The target is a DUF5034 domain-containing protein from Hymenobacter, or possibly one domain of it.

Target sequence: MDHTPMNHTRKMLLLGGLLLGLPACNDCGPFKQQYIDVNEARVLTERHRPGTSVVVVGAGETVAATELRLQLLLLGPAYSAVSERAGGFAAVACEPADPQYTETVDSLRVSSRYSFDATHPAGTSLNDLIQTDNGMSSLTDLLRTPQPVGRIRNERLRLAQAPASAGPQQFRVRVHLTNGEVYIVETPVLNVTP

Starting antibody Fv, with VH and VL each numbered sequentially: VH: EVQLQQSGAELVRPGALVKLSCKASGFTITGFKMHWVKQRPEQGLELIGWILPIDGETIYDPKFQDKASITADTSSNTAYLQLSSLTSEDTAVYYCARTFYRSLNYWGQGTTLTVSS VL: DIKMTQSPSSMSASLGESVTITCKASRDIKKFLSWYQQKPWKSPKTLIYYADKLMDGVPSRFSGSGSGQDYSLTISSLESDDTATYYCLQGYTDPWTFGSGTKLELK

Predicted complex (target, then binder):
């Protein structure tokens, strides 16, 4: 079964900064602050090998557990409000501040449709063996506390250990926001090797 | 109108098992963490744990890990609290509550459990 | 676990007065603190979430404030209906934990 990448057509629309009242860019404010309201999640499966370009892998492809990354994306339309940022120190062209994310991730759960190992049967949480790409802690430890969407929105996740044997994996990521919104996305079925 | 309707009072003997229910109306429990809270006489509120019914994830306070089992039935829009190996320390009122923004925004009326020999 | 230290444990005040109840968390809880009112033999009622946001239908004489580890609930212009026990709850990390409660009585 093939589906369009998402059943939604909303795109994150980041409006560029408008320069208002601009003699010599010394009057660079106020800019309209951009905010993102999450309405979509995606997950990409990537192969990461030292010294090579990152490749997105698709259904039926083989990837070693140590090379696999799940790139989480939390997306939504941008909207504007007036920022109290003083202009000040802009050069020839002023720039608006980066978009802000006002929402908070309540929890995030990664599972697989297939058994991963003896302690992670199909459908159960894999959070204790999923780490952020920096490797500081497991996903379980990170999400013991709520996390701002901005911290999570494009996080790459890696496996801290390999599956018990080579075989199919289809990861399911559930994102639950503190406002009650739930997003569930699944990867293609991949052949993941130890 | 959002409501959480809990099952009626229970009088049980030590060592028994009991299952309390919390039926929601006015919303679908599937996407909301549903908490259970214990209040013993002359004591404050203790949070037992929660379930997120969409995928069945549960979390328990460690002191209830071997005492309580929280489940949900999305087809009946009902959350459950099962308590095992009952003792007099389990005599309390038990509340269910719905989560919003990491707070409890709707509460059931409470179920009184009395464990008496 | 995060310990919530609520004070005072009880207080008396007169109609029309303003009172403040405090909760101190053992760690920074990032404003994930809520306040509840419980009358005898009734279930708790939610007053405040996210430290300072008023639940719909709660009178504006109730207000919350605080950040980091230190939070307070203020009830201005006390009414007879405010006689109750008040609890704070941290919702920052599991397991969530309640304060021990503050019993408010009118003189």
């Amino acid at each position: 079964m093939d589906h369009t990448p998402m059943n939604h057509t909303r795109k994150m629309l980041l409006l560029g900064g408008l320069l208002l009242g601009l003699p010599a860019c010394n009057d660079c404010g106020p800019f309209k602050q951009q905010y993102i309201d999450v309405n979509e999640a995606r997950v990409l499966t990537e192969r990461h090998r030292p010294g090579t370009s990152v490749v997105v892998v698709g259904a039926g492809e083989t990837v070693a557990a140590t090379e696999l990354r799940l790139q989480l994306l939390l997306l939504g339309p941008a909207y504007s409000a007036v920022s109290e940022r003083a202009g000040g120190f802009a050069a020839v062209a002023c720039e608006p501040a980066d978009p802000q994310y006002t929402e908070t991730v309540d929890s995030l759960r990664v599972s697989s449709r297939y058994s991963f190992d003896a302690t992670h049967p199909a459908g159960t949480s894999l959070n204790d063996l999923i780490q952020t790409d920096n490797g500081m802690s497991s996903l379980t430890d990170l999400l013991r506390t709520p996390q701002p969407v901005g911290r999570i929105r494009n996080e790459r996740l890696r496996l801290a250990q390999a599956p018990a044997s080579a075989g199919p994996q289809q990861f399911r990521v559930r994102v639950h926001l503190t406002n009650g919104e739930v997003y569930i996305v699944e990867t293609p079925v991949l052949n993941v090797t130890p | 109108e959002v409501q959480l309707q809990q099952s009626g009072a229970e009088l049980v003997r030590p060592g028994a098992l009991v299952k309390l229910s919390c039926k929601a109306s006015g919303f679908t429990i599937t996407g909301f963490k549903m908490h259970w809270v214990k209040q013993r006489p002359e004591q404050g509120l203790e949070l037992i744990g929660w379930i997120l019914p969409i995928d069945g994830e549960t979390i328990y306070d460690p002191k209830f890990q071997d005492k309580a089992s929280i489940t949900a039935d999305t087809s009946s829009n009902t959350a459950y609290l099962q308590l095992s190996s009952l003792t007099s320390e389990d005599t309390a009122v038990y509340y269910c509550a719905r989560t919003f923004y990491r707070s409890l925004n709707y509460w059931g009326q409470g179920t009184t459990l009395t464990v008496s020999s | 676990d995060i310990k919530m230290t609520q004070s005072p444990s009880s207080m008396s005040a007169s109609l029309g007065e303003s009172v403040t109840i405090t909760c101190k968390a053992s760690r920074d809880i990032k404003k994930f603190l809520s306040w509840y009112q419980q009358k005898p033999w009734k279930s708790p009622k939610t007053l405040i979430y996210y430290a300072d946001k008023l639940m719909d239908g709660v009178p504006s004489r109730f207000s919350g404030s605080g950040s980091g580890q230190d939070y307070s609930l203020t009830i201005s212009s006390l009414e007879s209906d405010d006689t109750a026990t008040y609890y704070c709850l941290q919702g920052y990390t599991d397991p969530w934990t309640f304060g021990s409660g503050t019993k408010l009585e009118l003189k």

All structures and outcomes here are computed: a structure prediction, with no experiment behind it, decides how each design is judged.

The first design, VH K33I, is predicted to be very harmful. In the starting antibody this CDR-H1 lysine forms a salt bridge with target D106 and lies against target H176, both on strands. Isoleucine is shorter, branched and uncharged, and with it the model can no longer place the antibody reliably. The likely cost is the loss of a positive partner for the D106 carboxylate. The starting antibody remains the running best.

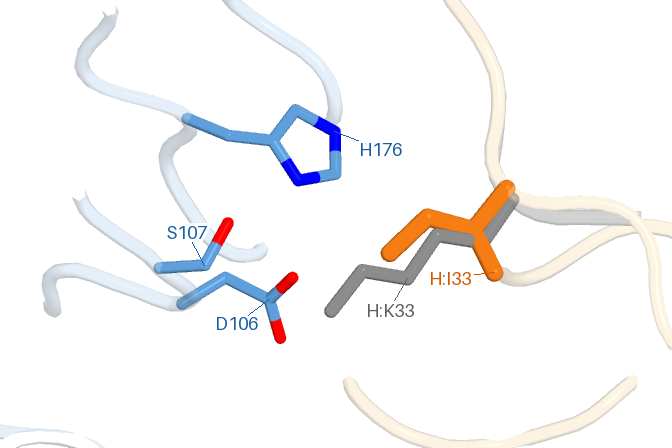
VH K33I laid onto the earlier pose near target D106, S107 and H176, with the old side chain in gray, the new one in orange and target residues in blue. The close-ups each come from a single predicted structure, whose polar contacts are dashed; only those that persist from model to model count as bonds in the text.

VH E57D leaves predicted binding about the same. The CDR-H2 glutamate rests against target R109 and pairs with target R174. Aspartate, one methylene shorter, keeps the R174 salt bridge but gives up the R109 contact, while VH F100 picks up a contact with target T4. Keeping the charge seems to be enough here, and the substitution is not carried forward.

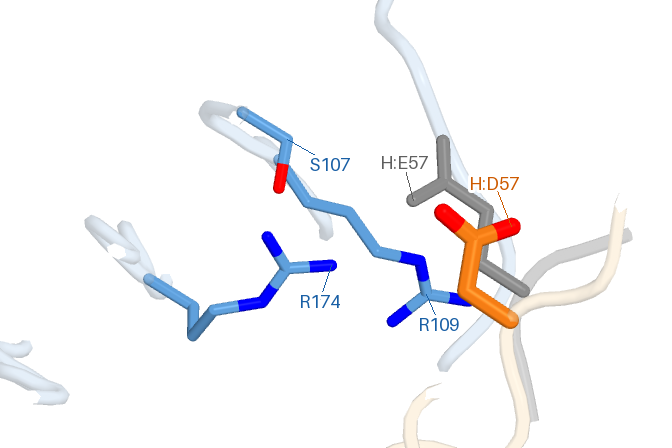
VH E57D with target S107, R109 and R174.

With VH D55Y + VH R102K + VL Y92F, predicted binding is far weaker. VH D55 had formed salt bridges with target R109 and R174, which tyrosine cannot do. VH R102, in CDR-H3, had bound target D106 through both a salt bridge and a hydrogen bond to its backbone, while lying against target P146 and T178. Lysine keeps the charge but lacks arginine's flat, multi-donor head. VL Y92, which covers target T145 and P146, loses only its hydroxyl. The variant has no dependable docked structure, and the blame cannot be divided among the three.

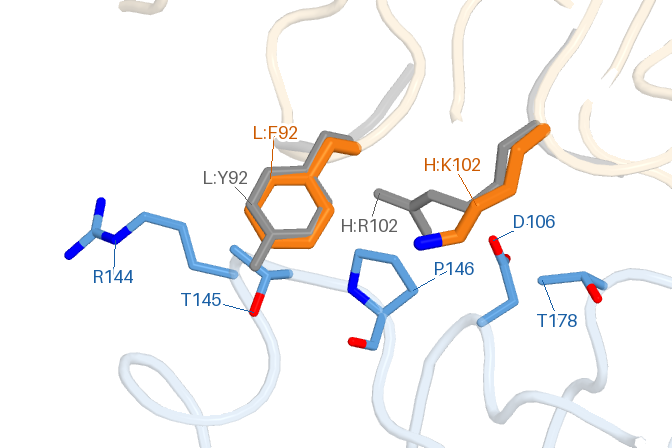
VH R102K and VL Y92F laid onto the earlier pose, with target D106, R144, T145, P146 and T178.

VH Y101I comes out ahead in the prediction. This CDR-H3 position makes a main-chain hydrogen bond with the backbone of target T178 and also sits against that residue. Isoleucine preserves both interactions and adds contact with target N179, so a more compact side chain may fit this loop better than the ring does. In CDR-H2, VH L52 loses contact with target R174 and VH D55 stops resting against target R109, but the balance is favorable. This design becomes the running best.

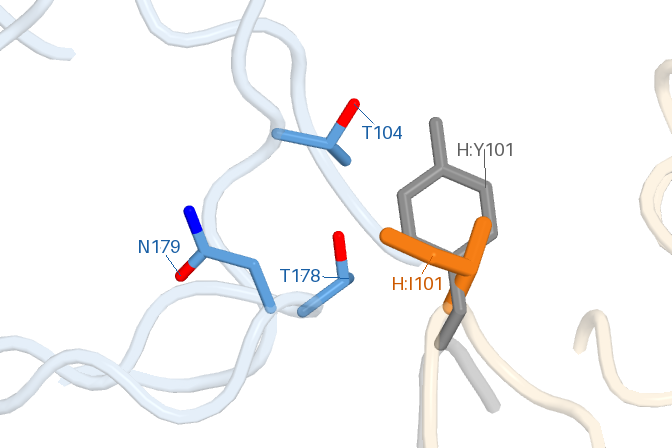
VH Y101I with target T104, T178 and N179.

VH T99R is predicted to impair binding severely. The threonine, near the base of CDR-H3, has no consistent contact with the target, yet arginine leaves the complex without a trustworthy arrangement. Lost contacts cannot explain this. One possibility is that a long, charged side chain disturbs the loop that presents VH R102.

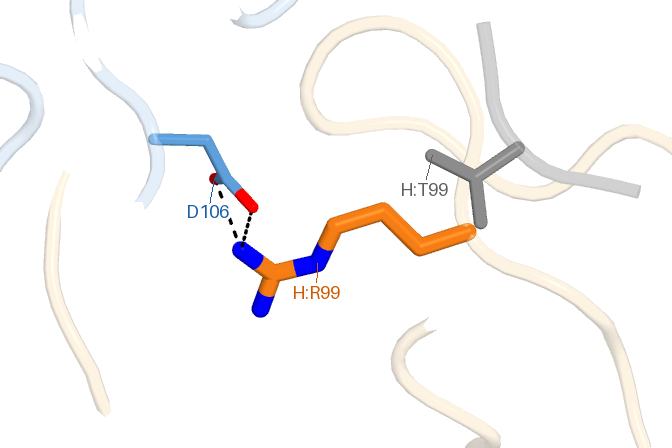
VH T99R with target D106.

VH R102I falls far behind the running best in the prediction. Isoleucine can supply neither the salt bridge to target D106 nor the hydrogen bond to its backbone, and the model finds no convincing way to dock the variant. A hydrophobic group that might still touch target P146 and T178 appears to be a poor exchange for those polar interactions.

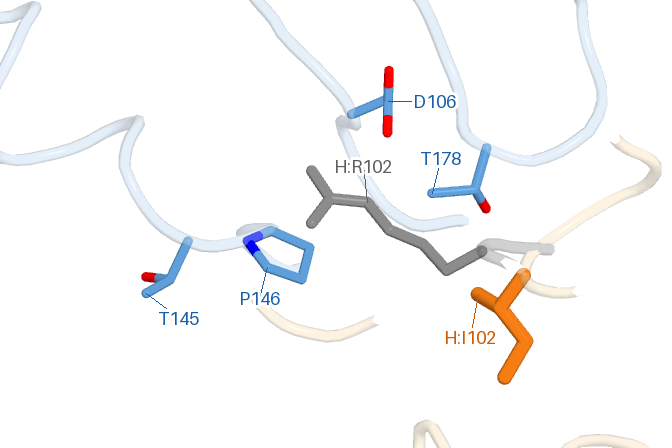
VH R102I laid onto the earlier pose, with target D106, T145, P146 and T178.

For VH R102G, predicted binding is also much weaker, and the placement is again uncertain. Glycine removes the side chain that reached target D106, P146 and T178, and may loosen CDR-H3 as well. Since a branched residue and the smallest residue both do badly, the simplest reading is that the interface depends on what arginine provides.

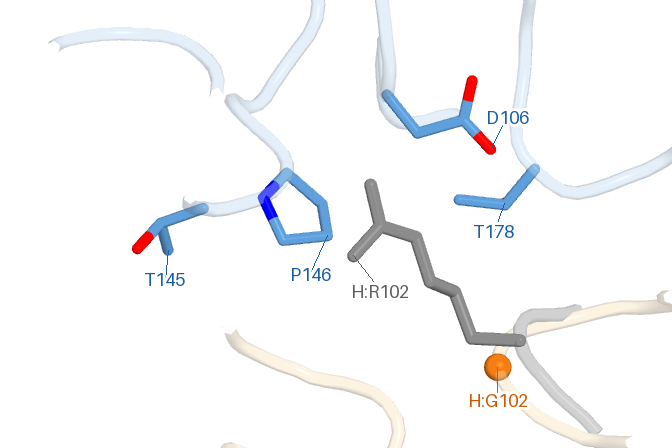
VH R102G with target D106, T145, P146 and T178.

The pair VH F100L + VL D94E is predicted to be helpful. In CDR-H3, leucine keeps the contact that phenylalanine made with target N179, so a ring seems unnecessary there. In CDR-L3, the aspartate had no steady partner, whereas the glutamate's main chain forms a hydrogen bond with the backbone of target R144, a helix residue. Because this is a backbone interaction, it suggests a shift in how the loop sits; no new salt bridge appears. Elsewhere VH L52 regains target R174, and VH F32 loses touch with target G180. Neither substitution can be credited alone, and both join the running best.

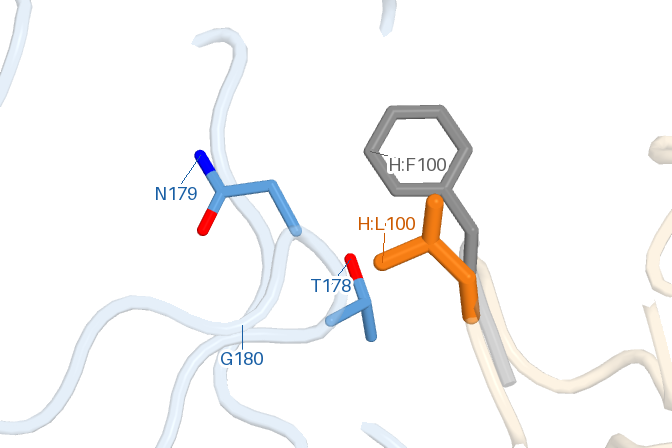
VH F100L with target T178, N179 and G180.

VL Y50V + VL Y92P + VL E94G is predicted to be strongly harmful, with no reliable complex to inspect. VL Y50, in CDR-L2, had no regular target contact. Proline at VL 92 removes the ring that covered target T145 and P146 and constrains the backbone, while glycine at VL 94 adds flexibility where the main chain bonded to target R144. Together they could reshape CDR-L3, although the individual effects are unresolved.

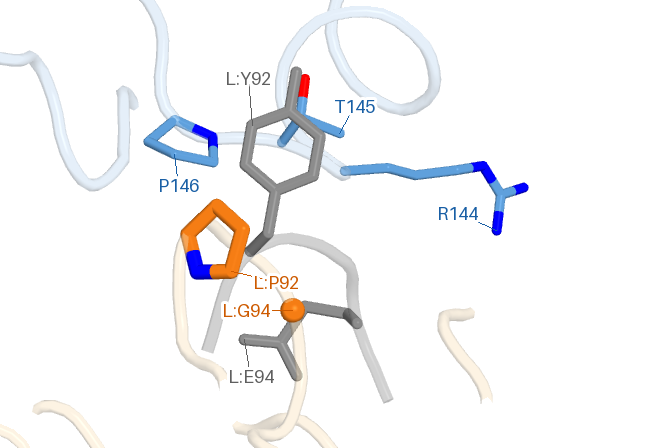
VL Y92P and VL E94G laid onto the earlier pose, with target R144, T145 and P146.

VL F32N gives weaker predicted binding. The CDR-L1 phenylalanine lies against target P146, and aromatic faces are good partners for proline rings. The smaller, polar asparagine makes no lasting contact. VH I101 also loses its packing against target T178, and an additional hydrogen bond from VL E94 to the backbone of target R144 does not make up the difference. The phenylalanine stays, probably valuable as nonpolar cover for the proline.

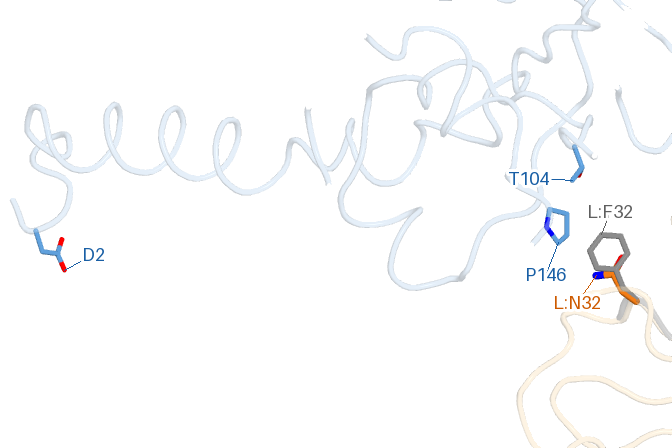
VL F32N with target D2, T104 and P146.

VH G31L + VH L52Q + VH I101W comes out far behind in the prediction. VH G31 had made a backbone hydrogen bond to target H176, VH L52 had nestled against target R174 and H176, and VH I101 had met target T178 and N179. The design adds bulk at two of these positions and makes the third polar. Crowding or lost nonpolar packing could each contribute, but the docking is too uncertain to tell which matters.

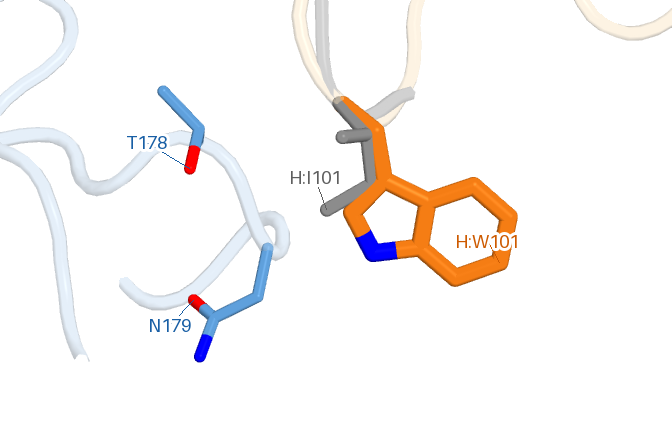
VH I101W laid onto the earlier pose, with target T178 and N179.

VH R102P + VL Y50K + VL T93Y is predicted to impair binding heavily, and the model settles on no credible complex. Proline removes the arginine's interactions with target D106, P146 and T178 and restricts CDR-H3. VL Y50 had no stable contact to lose, and VL T93 only grazed target R144 and T145. Given the single substitutions at VH 102, losing the arginine could account for the result, so it says little about the two VL changes.

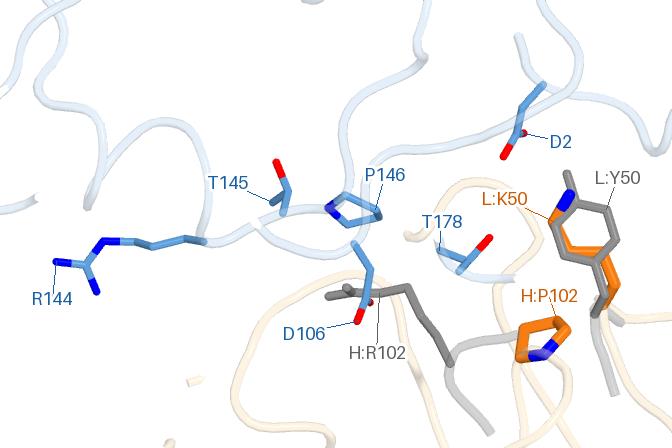
VH R102P and VL Y50K laid onto the earlier pose, with target D2, D106, R144, T145, P146 and T178.

VH E57D, now made on a running best carrying VH F100L + VH Y101I + VL D94E, is predicted to improve binding. In this background the glutamate has only its salt bridge with target R174. Aspartate keeps that bridge and also rests against target R109, the reverse of what happened in the starting antibody. Across the interface, VL E94 gains packing against target R144 and another hydrogen bond to its backbone. The preferred length of this acid seems to depend on how the rest of the antibody sits. This time the substitution is carried forward.

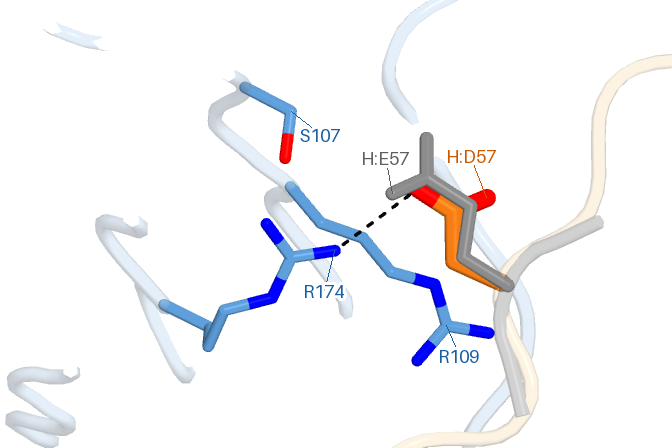
VH E57D with target S107, R109 and R174.

With VH G31T + VH I101N + VL T93L, predicted binding is stronger. Threonine at VH 31 keeps the backbone hydrogen bond to target H176 and adds contact with target V182, a suitable neighbor for its methyl group. Asparagine at VH 101 gives up the packing against target T178 and N179 but retains the main-chain bond to T178. Leucine at VL 93 reaches both target R144 and T145, where threonine met only T145. The added packing may outweigh what is lost, but no substitution is isolated. All three enter the running best.

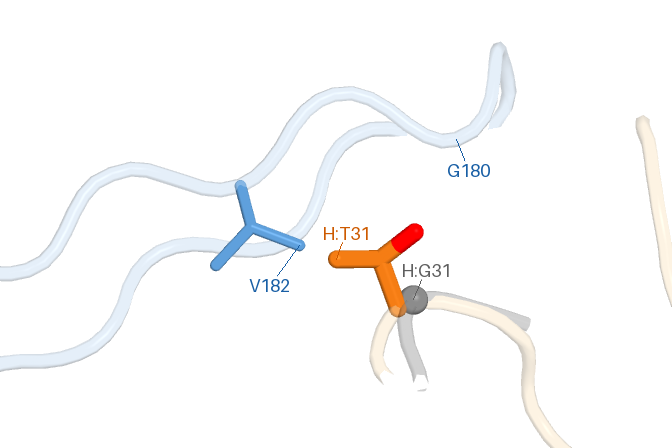
VH G31T with target G180 and V182.

That design is the best overall and comes out far ahead of the start in the prediction, with a confidently modelled interface. It carries VH G31T + VH E57D + VH F100L + VH I101N + VL T93L + VL D94E, with VH 101 having passed from the original tyrosine through isoleucine.

Final sequence: VH: EVQLQQSGAELVRPGALVKLSCKASGFTITTFKMHWVKQRPEQGLELIGWILPIDGDTIYDPKFQDKASITADTSSNTAYLQLSSLTSEDTAVYYCARTLNRSLNYWGQGTTLTVSS VL: DIKMTQSPSSMSASLGESVTITCKASRDIKKFLSWYQQKPWKSPKTLIYYADKLMDGVPSRFSGSGSGQDYSLTISSLESDDTATYYCLQGYLEPWTFGSGTKLELK

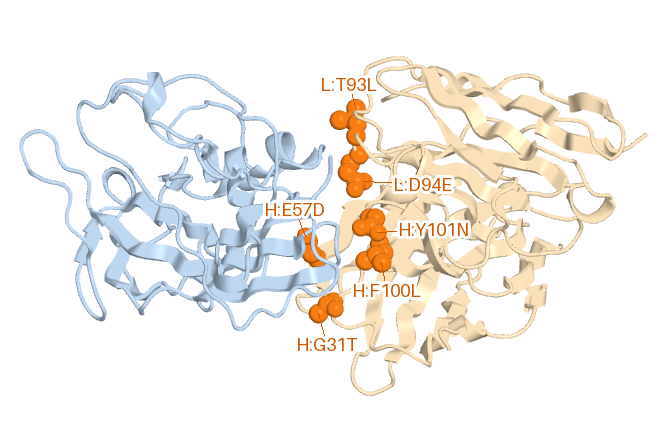
The whole final complex, with the target in pale blue, the antibody in pale orange and side chains that differ from the start as orange spheres.

For this target, the predictions favor matched charges on the strands. Target D106 wants positive partners, supplied by VH K33 and VH R102, and these have the clearest support from single substitutions. Target R109 and R174 are met by acids at VH 55 and 57, with aspartate preferred at 57 in the improved background. Beside them, VH L52 covers target R174 and H176, VH I54 covers target V182 and I184, and a small threonine at VH 31 reaches V182 while keeping its backbone bond to H176.

Around the target's loops and helix, the predictions favor close packing and preserved main-chain hydrogen bonds. The aromatics VL F32 and VL Y92 cover target P146, leucine suits VL 93 beside target R144 and T145, and leucine suffices at VH 100 against target N179. The backbone bonds from VH 101 to target T178 and from VL E94 to target R144 are worth keeping, and the former survives with tyrosine, isoleucine or asparagine. The changes to avoid are removing either positive partner of target D106, putting a small polar residue at VL 32, and placing arginine at VH 99. Losing the acid at VH 55, proline or glycine in CDR-L3, and large side chains at VH 31 and 101 also deserve caution, though these were predicted to be harmful only in combination with other substitutions.